The target is a bacterial flavodoxin-like domain-containing protein.

Target sequence: MKILLVYASKYGATKKAAEKLAEYLGDSVKLVNLKEGNLKGIRLKDYDTIAIGGSIYTGRIQKEVTKFCSDYKSEIISKKLGLFICCGNEQEFDNQLRNSFEQELINHAITKGYFGYEYNLKKMNFLFKMIIKKIANITKSESAIADNNIKDFAAKLVVEDN

Starting nanobody, numbered sequentially rather than by an antibody scheme: QVQLQESGGGLVQPGGSLRLSCAASGRTDSNYNYSWFRQAPGKEREFVAVALAYGGYTFYADSVQGRFTVSRDDAKNTVYLQMNSLKPEDTAVYYCAIIDFDDDGGPDFYWGQGTQVTVSS

The two are predicted to dock like this:
């Protein structure tokens, strides 16, 4: 089994969650950070399993994730698929998933995971702070990475078909 | 790619009103977050208003709160800025933008070309 783990984050919650997921998946995983141009030298056909995810703060997943899913849809659908998101409200997970991925990908995915969130107000500009404070009711930095959900997602992703 | 086209700028007297429009074409998406920024000569581009797709939330800079109203017509892929009680200080090029934020901060912008608003007696 060869697993490709695709995400878009330099230092936020999604990067932390992706690294934790990679730890649970073990030696067969290759990480691709779309914010760092990491598709260089990657042949998607060499992987039978793919996990794709990003963060949602203002109702949209990162553009790098959306572009990857659009550009490589045929390759993604040929594989075992896991989808994950980081967002501030777990009860919005299903809505945020539907807003972020095409329905065909959602239907194809064998596991879908809510990986928690992190708000680092020191890294946010004034406009982002104003928006997040109102829509998420966040007034100070906080982190809630959903480790158990990441572990459960990893377990479901590596289940062998007989 | 998405393309943004602003319109509705012009010359208006203090106390007057203008309505700016920004039409999105090409790769449109009802989940885009639309915003207005402005830039006066010699100054940095500054936030004016934002209309989020999620929840229908709107936000305004303090300097325009109560005078400007942002709205969206998703069927036309268009965002509007109604500007009332205009002051000479509102003179600027007004830019429409699509904005995104993520866990690394942001924002990322997709800008329009801008439309000139001049408030002068």
């Amino acid at each position: 089994m060869k697993i490709l783990l695709v995400y878009a984050s330099k230092y936020g919650a999604t990067k932390k969650a992706a690294e934790k997921l990679a730890e649970y998946l073990g030696d067969s995983v290759k990480l691709v950070n779309l914010k760092e141009g990491n598709l260089k030298g990657i042949r998607l056909k060499d992987y039978d399993t793919i996990a794709i995810g990003g963060s949602i703060y203002t109702g949209r997943i990162q553009k790098e994730v959306t572009k990857f899913c659009s550009d490589y849809k045929s390759e993604i659908i040929s594989k075992k698929l896991g989808l994950f998101i980081c967002c501030g409200n777990e009860q919005e997970f299903d809505n945020q998933l539907r807003n972020s991925f095409e329905q065909e990908l959602i239907n194809h995915a064998i596991t879908k995971g809510y990986f928690g969130y992190e708000y680092n107000l020191k890294k946010m500009n004034f406009l982002f702070k104003m928006i997040i404070k109102k829509i998420a009711n966040i007034t100070k930095s906080e982190s809630a990475i959903a480790d158990n959900n990441i572990k459960d997602f990893a377990a479901k992703l590596v289940v062998e078909d007989n | 790619q998405v393309q943004l086209q602003e319109s509705g700028g012009g010359l208006v007297q203090p106390g007057g009103s203008l309505r700016l429009s920004c039409a999105a074409s090409g790769r449109t998406d009802s989940n885009y977050n639309y915003s207005w920024f402005r830039q006066a000569p010699g100054k940095e581009r500054e936030f004016v208003a934002v209309a989020l797709a999620y929840g229908g939330y709107t936000f305004y800079a303090d300097s325009v709160q109560g005078r400007f109203t942002v709205s969206r017509d998703d069927a036309k892929n268009t965002v509007y800025l109604q500007m009332n009680s205009l002051k000479p200080e509102d003179t600027a090029v007004y830019y429409c933008a699509i904005i995104d934020f993520d866990d690394d901060g942001g924002p990322d912008f997709y800008w329009g070309q801008g439309t000139q608003v001049t408030v002068s007696s």

All structures and outcomes here were computed rather than measured, so any statement about binding is a prediction from a modelled interface.

## Step 1: position 31

The first swap put aspartate in place of Asn31, a CDR1 residue that grazed the target's Arg60 and Asn99. Predicted affinity was essentially unchanged, and the starting design remained the reference.

Asp31 formed a salt bridge to Arg60 and a hydrogen bond to Asn99. However, the binder's Asp100 lost its own bridge to Arg60, so one charge pair may simply have replaced another.

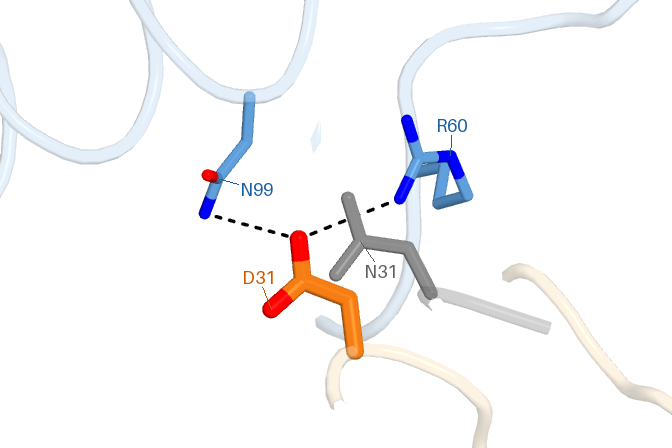
Aspartate in place of Asn31 near the target's Arg60 and Asn99, with the old side chain gray, the new one orange and target residues blue. Throughout, dashed lines are the polar contacts of just the one model drawn; the discussion ignores those that don't recur across predictions.

## Step 2: positions 31 and 33

Threonine went in place of Asn31 and tyrosine in place of Asn33, which had hydrogen-bonded to the side chain and backbone of the target's Thr58. The pair came out far behind in the prediction and was dropped.

No reliable binding pose emerged. A bulky ring may not fit where asparagine made close polar contacts, though the swaps were not tested separately.

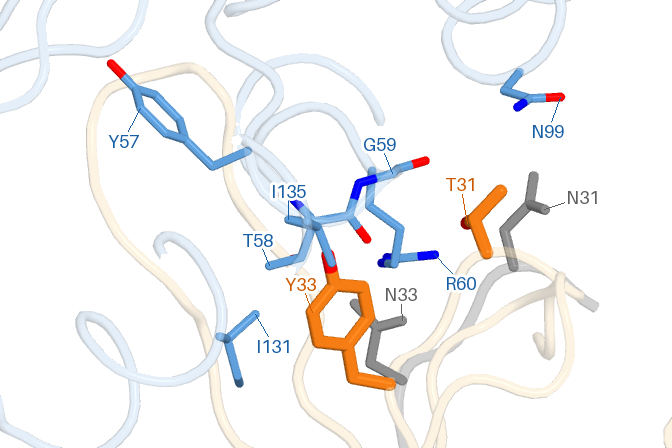
Threonine 31 and tyrosine 33, overlaid on the reference pose near the target's Thr58, Arg60 and Asn99.

## Step 3: position 100

In CDR3, tryptophan went in place of Asp100, a salt-bridge partner of the target's Arg60. Predicted affinity rose, and this became the reference.

Trp100 lay against the target's Lys63, while the binder's Tyr54 and Pro107 gained contact with the target's Thr58 and Asn125, respectively. A broad ring can cover the hydrocarbon stem of a lysine, which was probably worth more than an exposed charge pair.

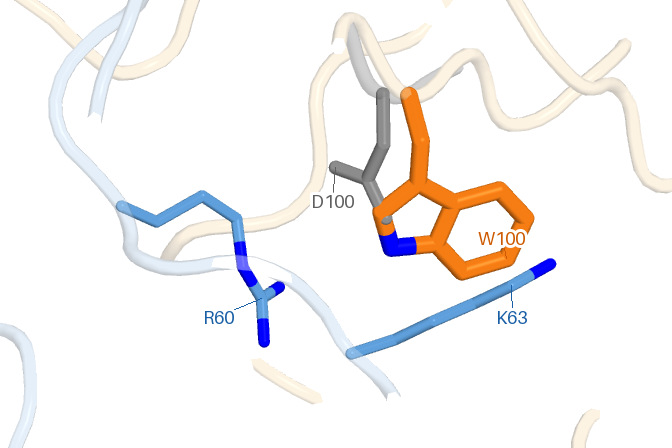
Tryptophan in place of Asp100, with the target's Arg60 and Lys63.

## Step 4: position 54

This step tried tryptophan in place of Tyr54, a CDR2 residue resting on the target's Thr58, Gly59 and Ile135. It underperformed in silico, so tyrosine stayed.

Trp54 kept those neighbors and also reached the target's Gln96. The contacts do not explain the loss, but they show that touching more of the target need not improve a prediction.

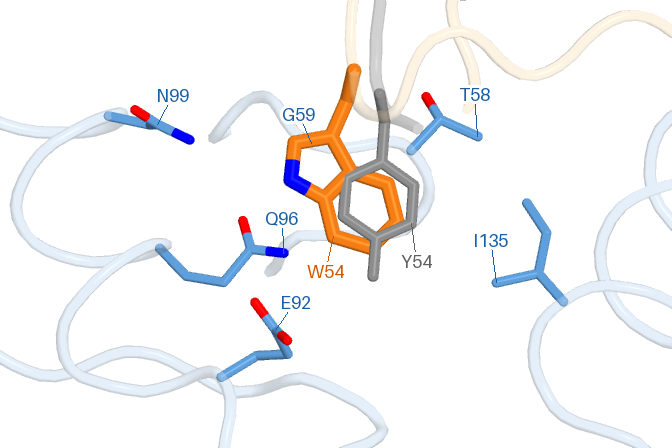
Tryptophan in place of Tyr54, among the target's Thr58, Gly59, Gln96 and Ile135.

## Step 5: position 107

Isoleucine went in place of Pro107, which sat against the target's Asn125. The variant was superior by the score and took over as the reference.

Ile107 extended the contact to the target's Leu127 and Phe128, a greasy helical patch well suited to a branched hydrocarbon. Removing proline may also have let CDR3 settle differently. The binder's Gly105 gained a backbone-to-backbone hydrogen bond with Asn125, and its Asp104 traded a salt bridge to the target's Lys35 for hydrogen bonds to Ser9 and the Gly12 backbone.

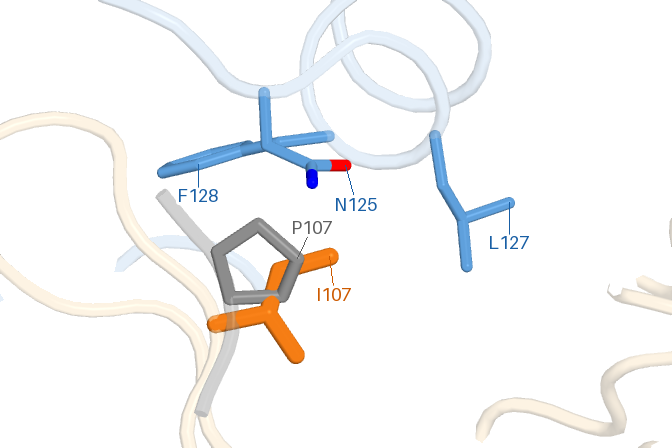
Isoleucine in place of Pro107, beside the target's Asn125, Leu127 and Phe128.

## Step 6: positions 52 and 55

CDR2 received isoleucine in place of Leu52, which touched the target's Ile131, and arginine in place of Gly55, which had no consistent partner. Together they came out ahead in the prediction, and both were carried into the new reference.

Ile52 contacted the target's Thr58 as well as Ile131, while Arg55 only brushed its Glu92. The binder's Arg27 also regained a hydrogen bond to the target's Ser70. Snugger packing or a loose charge attraction could be responsible, and neither swap can be credited alone.

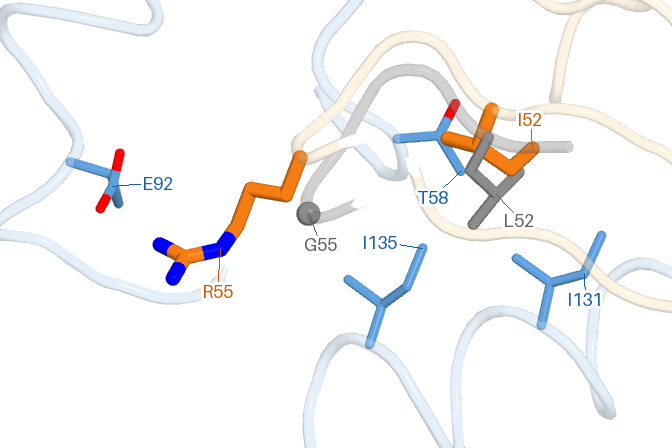
Isoleucine 52 and arginine 55, with the target's Thr58, Glu92, Ile131 and Ile135.

## Step 7: positions 50 and 59

Next came glutamate in place of Val50 and tyrosine in place of Phe59. The valine had lightly touched the target's Ile131, and the phenylalanine had lain along its Met130, Ile131, Lys134 and Ile135. Predicted affinity fell sharply, and the reference stood.

The model could not place this variant with confidence. Both swaps brought polar groups toward a largely hydrophobic helix face, where shedding their water would probably be costly.

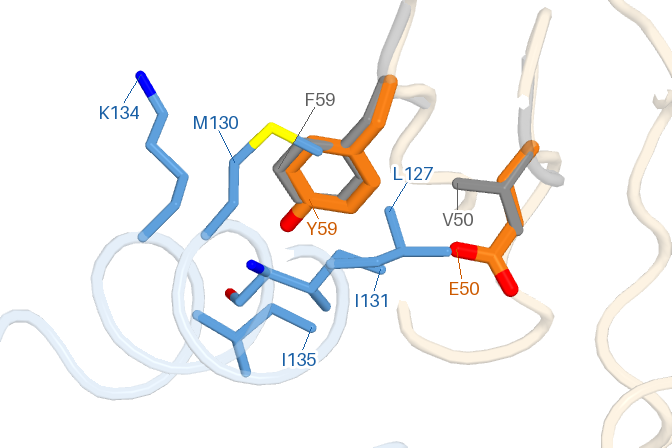
Glutamate 50 and tyrosine 59, overlaid on the reference pose by the target's Met130, Ile131, Lys134 and Ile135.

## Step 8: positions 31 and 54

Threonine in place of Asn31, still at the fringe of the target's Arg60 and Asn99, was paired with asparagine in place of Tyr54, which covered its Thr58, Gly59 and Ile135. The combination was expected to hurt badly and was not kept.

Both new side chains made only glancing contacts, Asn54 no longer reached Ile135, and the binder's Arg27 lost its bond to the target's Ser70. Losing the ring is a plausible cause, although Thr31 also appeared in the step 2 variant and cannot be cleared.

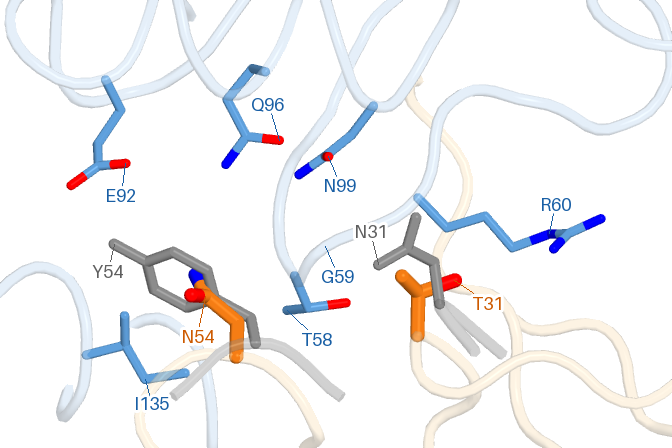
Threonine 31 and asparagine 54, near the target's Thr58, Gly59, Arg60 and Ile135.

## Step 9: positions 104 and 106

Glutamate went in place of Asp104, which hydrogen-bonded to the target's Ser9 and the backbone of its Lys10, Tyr11 and Gly12. Alongside came leucine in place of Gly106, which skimmed the target's Phe128. The variant was far inferior by the score and was set aside.

Its pose was too uncertain to interpret. Glutamate preserves the charge, but its extra length may misalign the carboxylate with the target's backbone NH groups. Leucine could also have strained a turn that needs glycine.

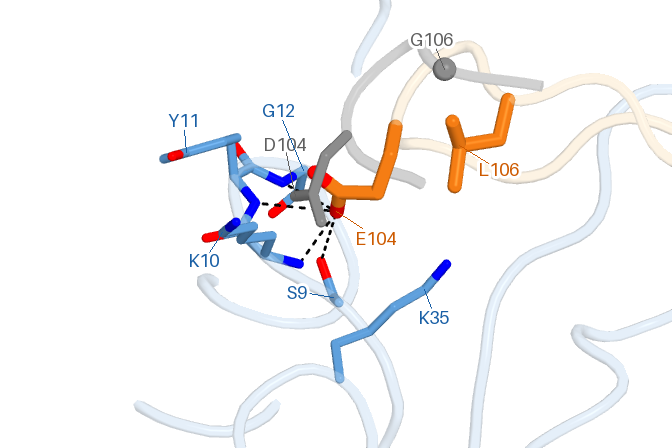
Glutamate 104 and leucine 106, with the target's Ser9 to Gly12 and Lys35.

## Step 10: position 102

A single swap put asparagine in place of Asp102, which formed a salt bridge with the target's Lys35. Predicted affinity fell steeply, so aspartate was retained.

No dependable pose was found. Asparagine has nearly the same shape but is neutral, which suggests that the charge mattered, particularly since the binder's Asp104 no longer paired with Lys35.

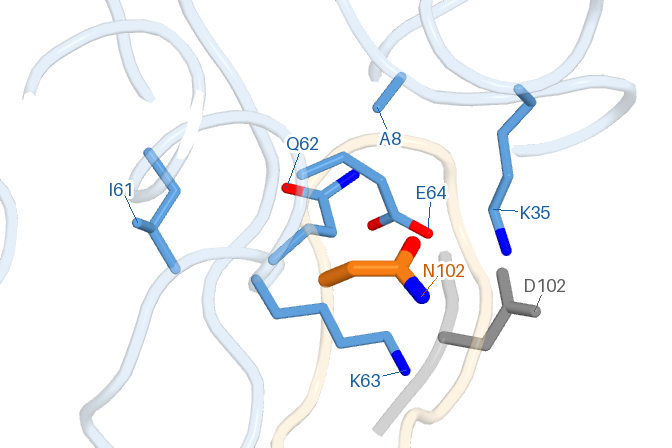
Asparagine in place of Asp102, overlaid on the reference pose near the target's Lys35 and Gln62.

## Step 11: positions 104 and 106

This time threonine went in place of Asp104, the partner of the target's Ser9 to Gly12 loop, and asparagine in place of Gly106, next to its Phe128. The design underperformed heavily in silico and was discarded.

Again the model settled on no trustworthy arrangement. Threonine probably cannot reproduce a carboxylate's hydrogen bonds, but this step and step 9 both removed the glycine too, so either position could account for the losses.

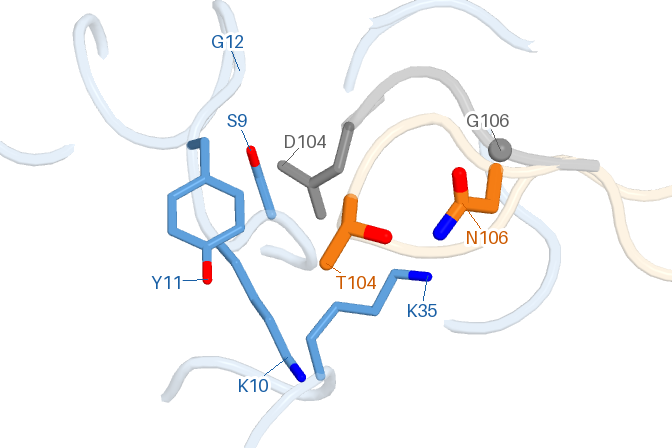
Threonine 104 and asparagine 106, overlaid on the reference pose with the target's Ser9 to Gly12 and Lys35.

## Step 12: positions 29 and 101

Glycine went in place of Asp29, which was salt-bridged to the target's Arg60, and arginine in place of Phe101, which nestled among its Thr58, Phe128 and Ile131. The pair finished far behind in the prediction, leaving the reference as it was.

There was no credible pose to inspect. Deleting a charge pair and pushing a positive charge into a hydrophobic site are both likely liabilities.

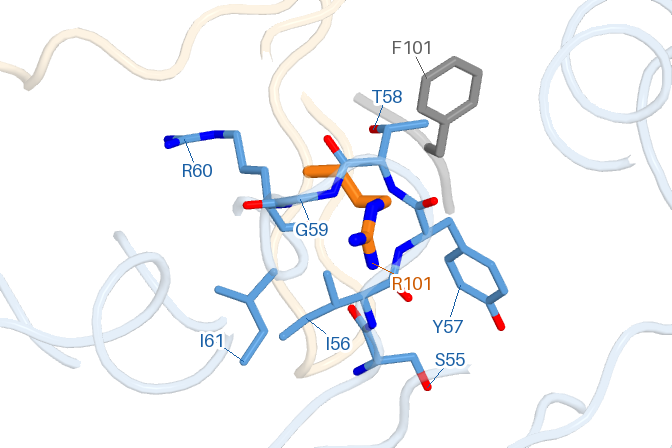
Arginine in place of Phe101, overlaid on the reference pose beside the target's Ser55 to Ile61.

## Step 13: position 100

Aspartate returned in place of Trp100, which by now leaned on the target's Arg60 as well as Lys63. The reversal was expected to hurt greatly, and tryptophan stayed.

The variant lacked a convincing pose, even though the starting design had one with Asp100. This agreed with step 3 and hinted that the later swaps had come to depend on the ring.

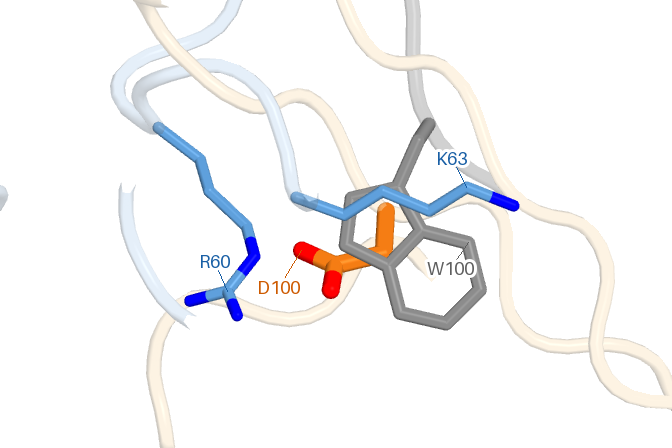
Aspartate in place of Trp100, overlaid on the reference pose with the target's Arg60 and Lys63.

## Step 14: positions 32 and 108

Lysine went in place of Tyr32, which lay against the target's Arg60. Leucine went in place of Asp108, which was salt-bridged to the target's Lys63 but also near its like-charged Glu64. Predicted affinity fell a long way, and neither swap was adopted.

The model gave no reliable placement. Any relief from Glu64 was probably outweighed by the lost bridge, by repulsion between the new lysine and Arg60, or by both.

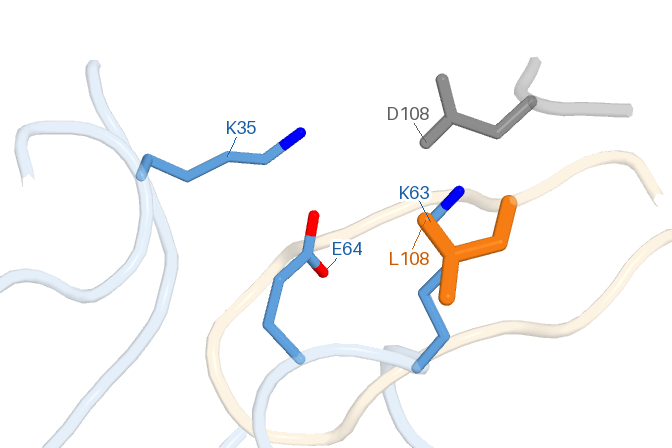
Leucine in place of Asp108, overlaid on the reference pose near the target's Lys35, Lys63 and Glu64.

## Step 15: positions 50 and 59

Isoleucine in place of Val50, at the edge of the target's Ile131, accompanied tyrosine in place of Phe59, which spanned its Met130, Ile131, Lys134 and Ile135. This variant was much inferior by the score, and the reference held.

The binder shifted. Ile50 pressed against Ile131, but Tyr59 lost Met130 and Ile135. The binder's Phe47 also left Met130, and its Tyr54 left the target's Thr58. Tyr59 was shared with step 7, making its hydroxyl a suspect, though both variants also enlarged position 50.

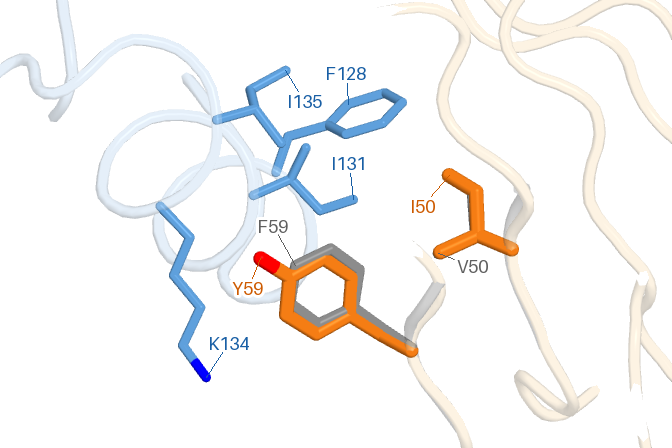
Isoleucine 50 and tyrosine 59, with the reference laid onto the new pose near the target's Ile131, Lys134 and Ile135.

## The resulting design

The best design overall came from step 6 and carried Ile52, Arg55, Trp100 and Ile107. It far outperformed the start in silico, although its modelled interface was only moderately confident.

Final sequence: QVQLQESGGGLVQPGGSLRLSCAASGRTDSNYNYSWFRQAPGKEREFVAVAIAYRGYTFYADSVQGRFTVSRDDAKNTVYLQMNSLKPEDTAVYYCAIIWFDDDGGIDFYWGQGTQVTVSS

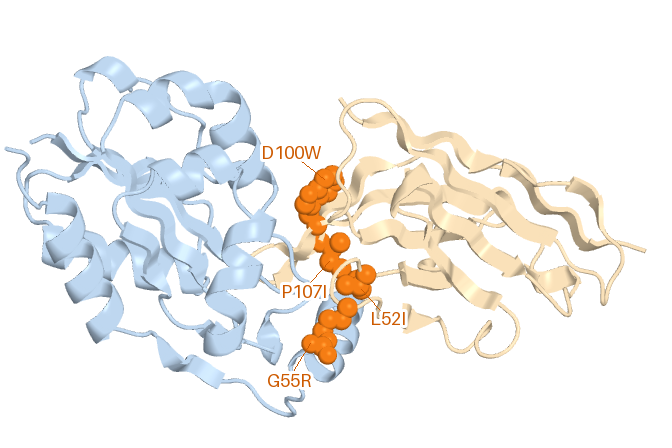
The final complex, with the target pale blue, the binder pale orange and side chains that differ from the start as orange spheres.

## What the predictions favor

The predictions favored short acidic side chains at the CDR3 tip. The binder's Asp102 paired with the target's Lys35, while Asp103 and Asp104 hydrogen-bonded into the target's Ser9 to Thr14 stretch. Only Asp102 was tested alone, and Asp103 was never varied.

The target's Thr58 and its helix face from Leu127 to Ile135 suited hydrophobic side chains, supplied by the binder's Phe47, Ile52, Tyr54, Phe59, Phe101 and Ile107. Around the target's Arg60 and Lys63, the preferred binder combined rings at Tyr32 and Trp100 with acids at Asp29 and Asp108.

The clearest things to avoid were neutralizing Asp102, giving up Trp100 and enlarging Tyr54. Paired swaps also argued, less directly, against polar groups on the hydrophobic face, bulk at position 33, positive charge near the target's Arg60, and changes to the binder's Asp104 and Gly106.